Q: How can a nanobody cover a surface where greasy side chains lie among charged and polar ones, across both helices and strands? The target is a DUF5615 domain-containing protein from a Thermoproteota archaeon.

Target: MKVLTVGDLGIRGADDEEVLEAAAGLRVPLLSLDVKDFSRLHVSWLNGRMAHFGIILVSTKSLRILGPGGVAARVVEVLGWYRGQTGWVHYV

Starting nanobody: QVQLVESGGGLVQAGGSLRLSCAASGSISDFGILGWYRQAPGKQRELVAAIILEDDTFYADSVKGRFTLSRDNAKNTVYLQMNSLKPEDTAVYYCNVMGSGPYWGQGTQVTVSS

Predicted structure:
Amino acid sequence: MKVLTVGDLGIRGADDEEVLEAAAGLRVPLLSLDVKDFSRLHVSWLNGRMAHFGIILVSTKSLRILGPGGVAARVVEVLGWYRGQTGWVHYV
Amino acid sequence: QVQLVESGGGLVQAGGSLRLSCAASGSISDFGILGWYRQAPGKQRELVAAIILEDDTFYADSVKGRFTLSRDNAKNTVYLQMNSLKPEDTAVYYCNVMGSGPYWGQGTQVTVSS
């Protein structure tokens, strides 16, 4: 089970489209706290008929409530729900 | 989890209007992307219109100026007002909230005759 985070690939500081392109090139979902920008980017890609392999968006509120372990457990569950699908977004 | 049910489709003459409804079983006020999609026979499903993060809206070029999104948070319902309908708008229309799961509903058929 693989999920890309911005920090995992040493691409911190890259713009959000570069990050999503990297995740798509690796054929893995993207996990991010930047809920607003990736929501908008997803719609832009959908309109342009470009595909990615999933985006999981975690609010900072959810991270505070669930903690890193709780978020990780939720991510595993979400990846199971969307197994084999492309172009989805899920909010935690 | 939110479940969504589409209604309001039908047969209408070109130039006419229809209003589609998307009723939710839970709160829609906190979701990121509320969208209407359509699929014509033999074509892939395409995005028609969306509300992004409560207030940004998107309209496909083919419907801009003719279709209007709105929502009623008290009723947990999203509406798509379709005016100046054309035969090429004929399709099954689906609503979806991103993050509601991997399922699509049955949709509502819109047929626009010449």

A: It has to bury hydrophobic surface while leaving polar groups a partner or access to water. The structures here are modelled, so every binding effect is a prediction, not a measurement. Numbering runs sequentially along each chain, not by an antibody scheme.

Q: What happens to affinity when F58L and G99K are introduced into the binder?

A: Predicted affinity falls. F58 in CDR2 originally rests on target V43 and N47, while G99 in CDR3 grazes target Y82 and the V89–Y91 strand. This design has no reliable pose, and neither replacement can be blamed alone.

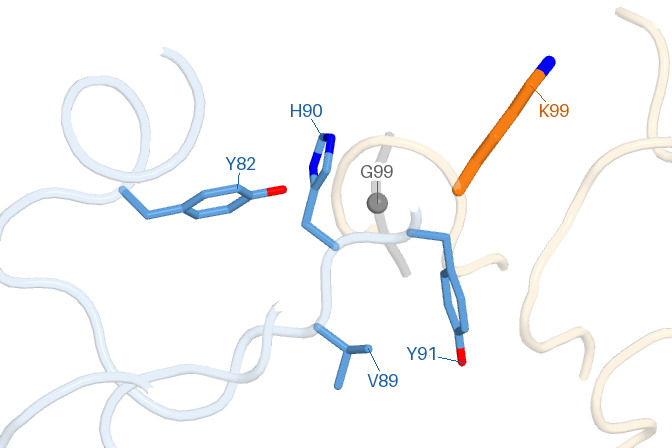
Binder G99K near target Y82, V89, H90 and Y91, with the old side chain gray, the new one orange and target residues blue. In every panel, a dashed line is a polar contact in that particular model; some don't hold up in repeat predictions, and the text doesn't count them.

Q: Can you tell me whether M98E improves or worsens binding?

A: It improves predicted binding and carries forward. Methionine packs against target V89, whereas glutamate only brushes target H42, L46 and Y91. A carboxylate may suit the histidine and tyrosine, but such light contacts explain little.

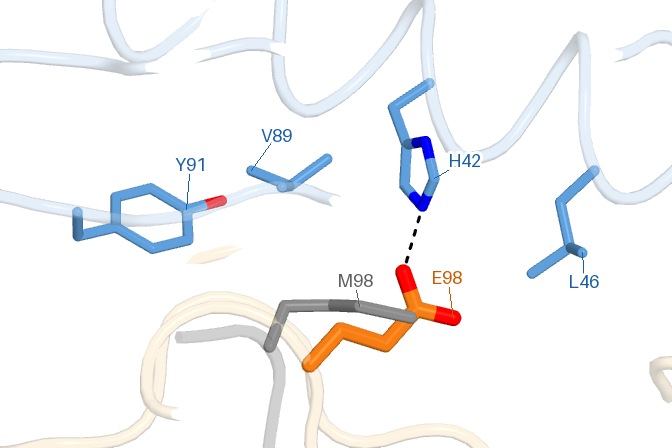
Binder M98E among target H42, L46, V89 and Y91.

Q: Does F58D make the binder stick better?

A: No, modelled binding worsens. Aspartate still touches target V43 and hydrogen-bonds to N47, but binder Y37 loses target L46. The hydrogen bond probably cannot repay the loss of the ring's broad hydrophobic surface.

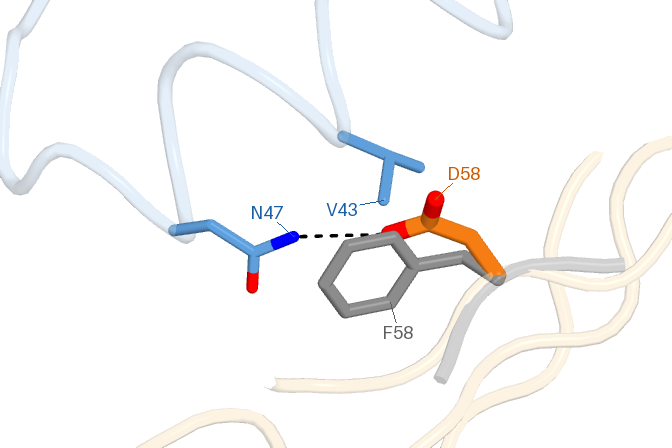
Binder F58D beside target V43 and N47.

Q: Would it bind better or worse after I33F and F58M?

A: Worse, by prediction. I33 in CDR1 sits against target H42 and V43, and F58 also covers V43. Enlarging one and removing the other's ring may spoil that fit, though no dependable pose shows how.

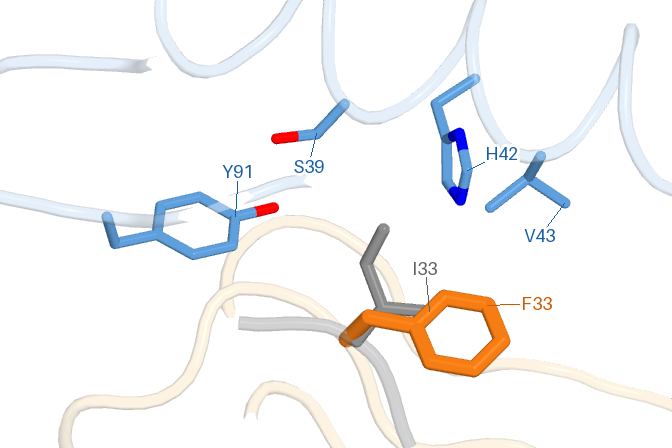
Binder I33F, overlaid on the earlier pose, near target S39, H42, V43 and Y91.

Q: What happens to affinity with L53V and E98Y?

A: Computed affinity falls sharply. Binder L53 reaches target V35, K36, S39 and Y91. Valine may be too short for that, and tyrosine too bulky near target H42, but the new arrangement is uncertain.

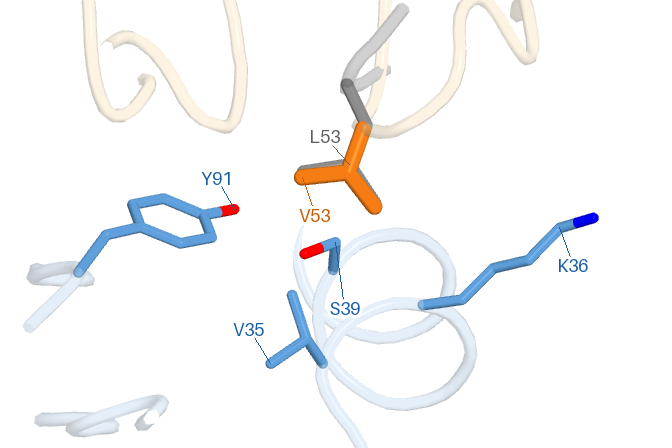
Binder L53V among target V35, K36, S39 and Y91.

Q: Does P102S improve or worsen binding?

A: It greatly improves predicted binding, giving the best design so far. Both residues merely skim target Y82, so direct contact doesn't explain it. Binder Y37 leaves target L46, and binder G99 shifts its backbone hydrogen bond from target V89 to Y91. Removing proline's constraint may let CDR3 settle differently along the strand.

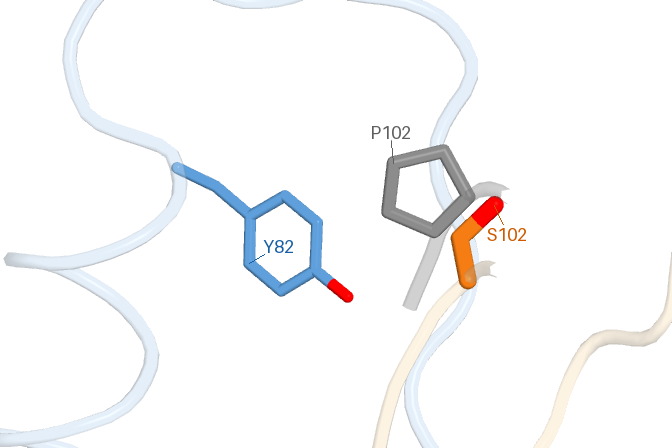
Binder P102S beside target Y82.

Q: Does F58M alone make this binder stick better?

A: No, expected binding is much worse. Methionine keeps target V43 but trades N47 for R40. Framework Y37 and L47 gain target contacts, while binder E98 loses target V89. A flexible chain seems a poor substitute for the flat ring.

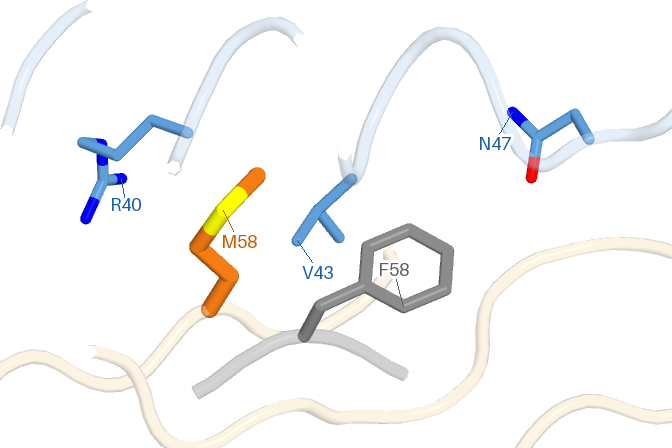
Binder F58M beside target R40, V43 and N47.

Q: Would it bind better or worse after I33N?

A: Far worse, the prediction says, with no trustworthy pose. Isoleucine packs against target V43. Asparagine is similar in size but polar, so it probably pays to shed water without finding a hydrogen-bond partner.

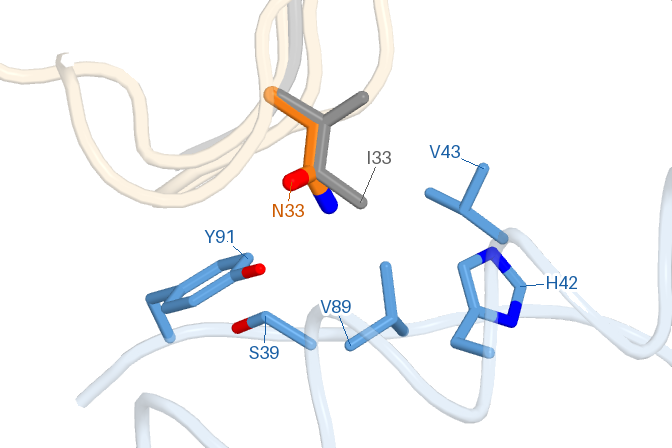
Binder I33N, overlaid on the earlier pose, near target H42, V43 and Y91.

Q: What happens to affinity with I52N, L53Q, E98Y and G99H?

A: Predicted affinity drops steeply. Binder I52 and L53 cover the target helix from V35 to V43, while E98 and G99 meet the target strand. Amides could weaken the first patch and rings crowd the second, but the pose is unresolved and the effects are inseparable.

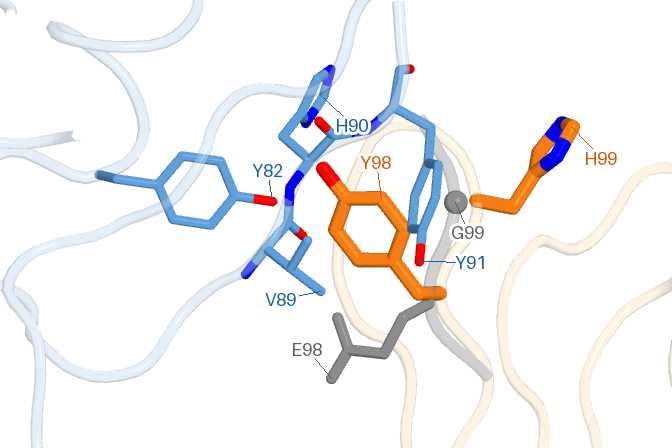
Binder E98Y and G99H, overlaid on the earlier pose, near target Y82, V89, H90 and Y91.

Q: Do I52M and S100N improve or worsen binding?

A: They improve modelled binding, and both carry forward. Methionine keeps isoleucine's contacts with target S39, R40 and V43, and asparagine packs against target H90, which serine only grazes. Binder I33, R45 and A50 gain target Y91, R49 and V43 respectively, while binder L53 loses target K36. Either replacement could be responsible.

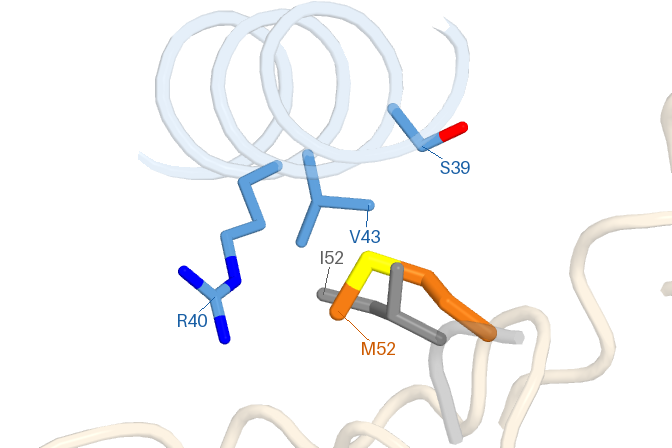
Binder I52M against target S39, R40 and V43.

Q: Do D56Y and G99H make the binder stick better?

A: No, computed binding is far worse, without a settled pose. Tyrosine cannot keep D56's salt bridge to target R40, and histidine may disturb G99's backbone pairing with target Y91.

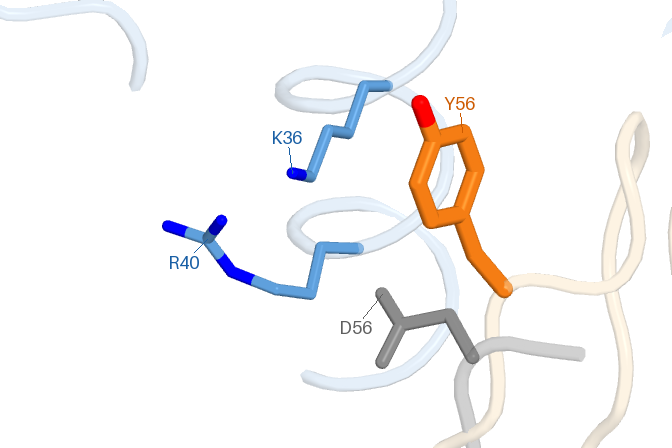
Binder D56Y near target K36 and R40.

Q: Would it bind better or worse after G32N?

A: Worse, in the model. Asparagine lies against target Y91, which glycine hardly reaches, but binder R45 loses its backbone hydrogen bond to target R49. A local gain may come at a cost elsewhere.

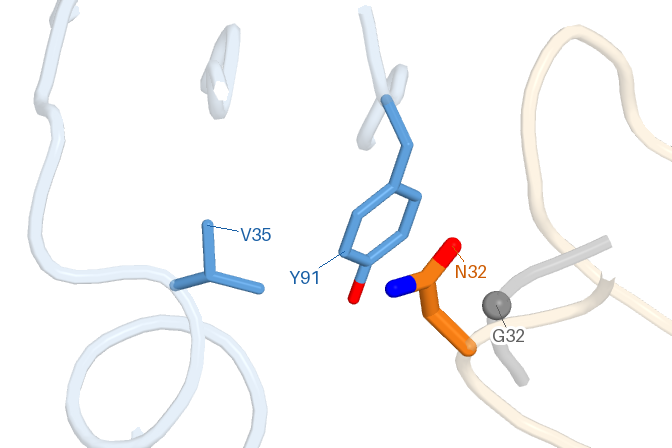
Binder G32N near target V35 and Y91.

Q: What happens to affinity with G32Y, I33M, D56E and E98V?

A: Expected affinity falls heavily, and the placement is unclear. In the best design so far, E98 hydrogen-bonds to target H42, which valine's side chain cannot do. The other replacements may disturb packing around target V43 and Y91 or misalign the salt bridge to R40.

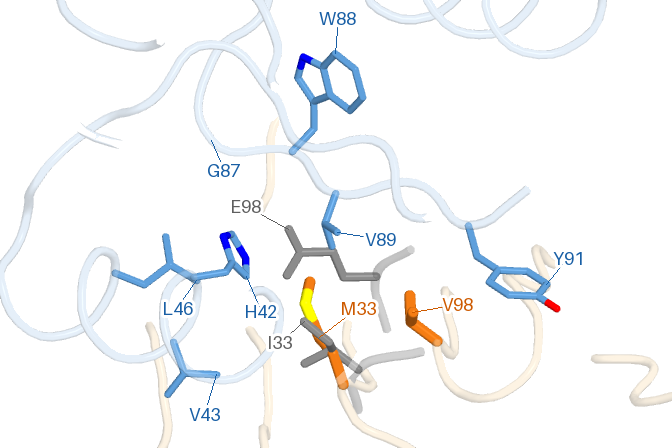
Binder I33M and E98V near target H42, V43, V89 and Y91.

Q: Do F31H, G32N, L34M and M52I improve or worsen binding?

A: They improve predicted binding, and all carry forward. H31 packs against target Y91, whereas phenylalanine has no steady contact. N32 only brushes that tyrosine, and position 34 stays off the target. Restored I52 keeps the same helix contacts, and binder L53 regains target K36 and S39, though binder I33 loses target Y91 and binder A50 loses target V43. G32N, unfavorable alone, is tolerated in this company, but no single replacement earns the credit.

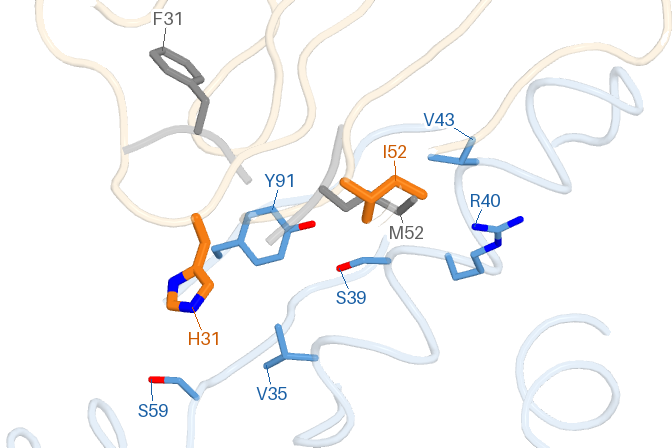
Binder M52I and F31H near target S39, R40, V43 and Y91.

Q: Do I33F, L53N, F58G and N100S make the binder stick better?

A: No, modelled binding is much worse, with no credible pose. Three hydrophobic residues facing the target helix change at once, and serine shortens a side chain resting on target W81 and H90. Lost packing is a plausible cause.

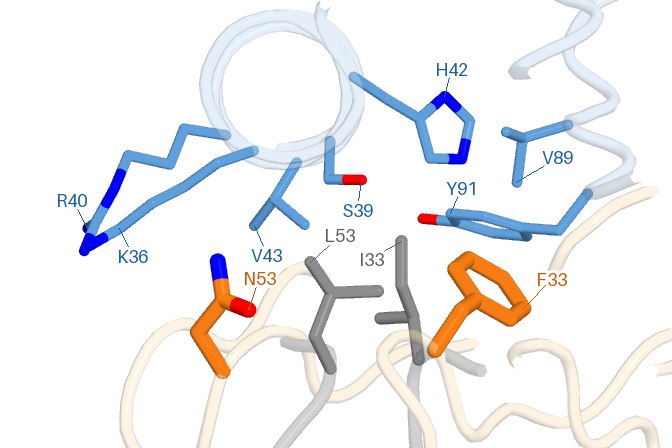
Binder I33F and L53N near target K36, S39, V43 and Y91.

Q: Would it bind better or worse after H31Y, F58G, G101R and Y103M?

A: Far worse, as predicted, and the pose is doubtful. Glycine removes the ring covering target V43 and N47, while arginine may upset G101's backbone hydrogen bond to target Y82. Changing H31 against target Y91, or Y103 near target W81, could also contribute.

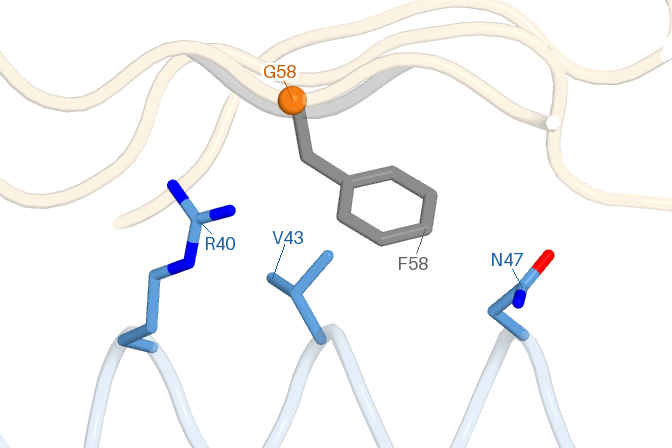
Binder F58G, overlaid on the earlier pose, near target R40, V43 and N47.

Q: What happens to affinity with N32I and G99Q?

A: Computed affinity falls. Neither new residue holds a steady contact, position 99 loses its backbone bond to target Y91, and binder E98 leaves target V89. Binder N100 gains hydrogen bonds to target H90 and Y91, apparently too little to compensate. Glycine may allow a closer approach to the strand.

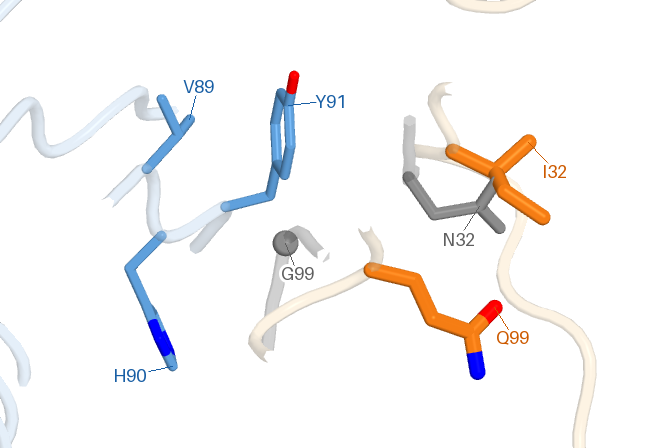
Binder G99Q and N32I near target V89, H90 and Y91.

Q: Which design is best overall?

A: The one carrying F31H, G32N, L34M, M98E, S100N and P102S. It has a confidently modelled interface and is predicted to bind far better than the start.

Its sequence: QVQLVESGGGLVQAGGSLRLSCAASGSISDHNIMGWYRQAPGKQRELVAAIILEDDTFYADSVKGRFTLSRDNAKNTVYLQMNSLKPEDTAVYYCNVEGNGSYWGQGTQVTVSS

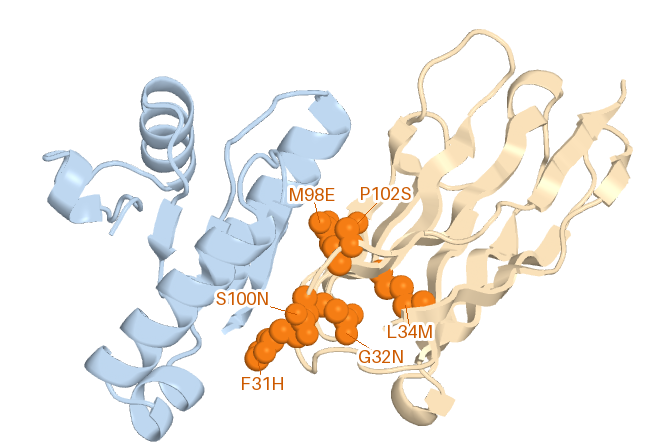
The whole final complex, with the target pale blue, the binder pale orange and side chains that differ from the start as orange spheres.

Q: What does this target want from a binder?

A: Along the target helix, the predictions favor hydrophobic cover from binder I33, I52 and L53, an aromatic F58, and an acidic D56 opposite target R40. Position 52 also accommodates methionine.

Around the target strand, they favor binder H31 against target Y91, E98 touching target V89 while bonding to the helix's H42, and N100 against target W81 and H90. Binder G99 and G101 supply backbone hydrogen bonds, and serine is strongly preferred to proline at 102. Framework Q44 and R45 add hydrogen bonds to target R49.

They argue most directly against making position 33 polar or removing the ring at 58. Larger residues at 99, tyrosine at 98, and replacements of L53 or D56 also look unfavorable, though those appear only alongside other changes.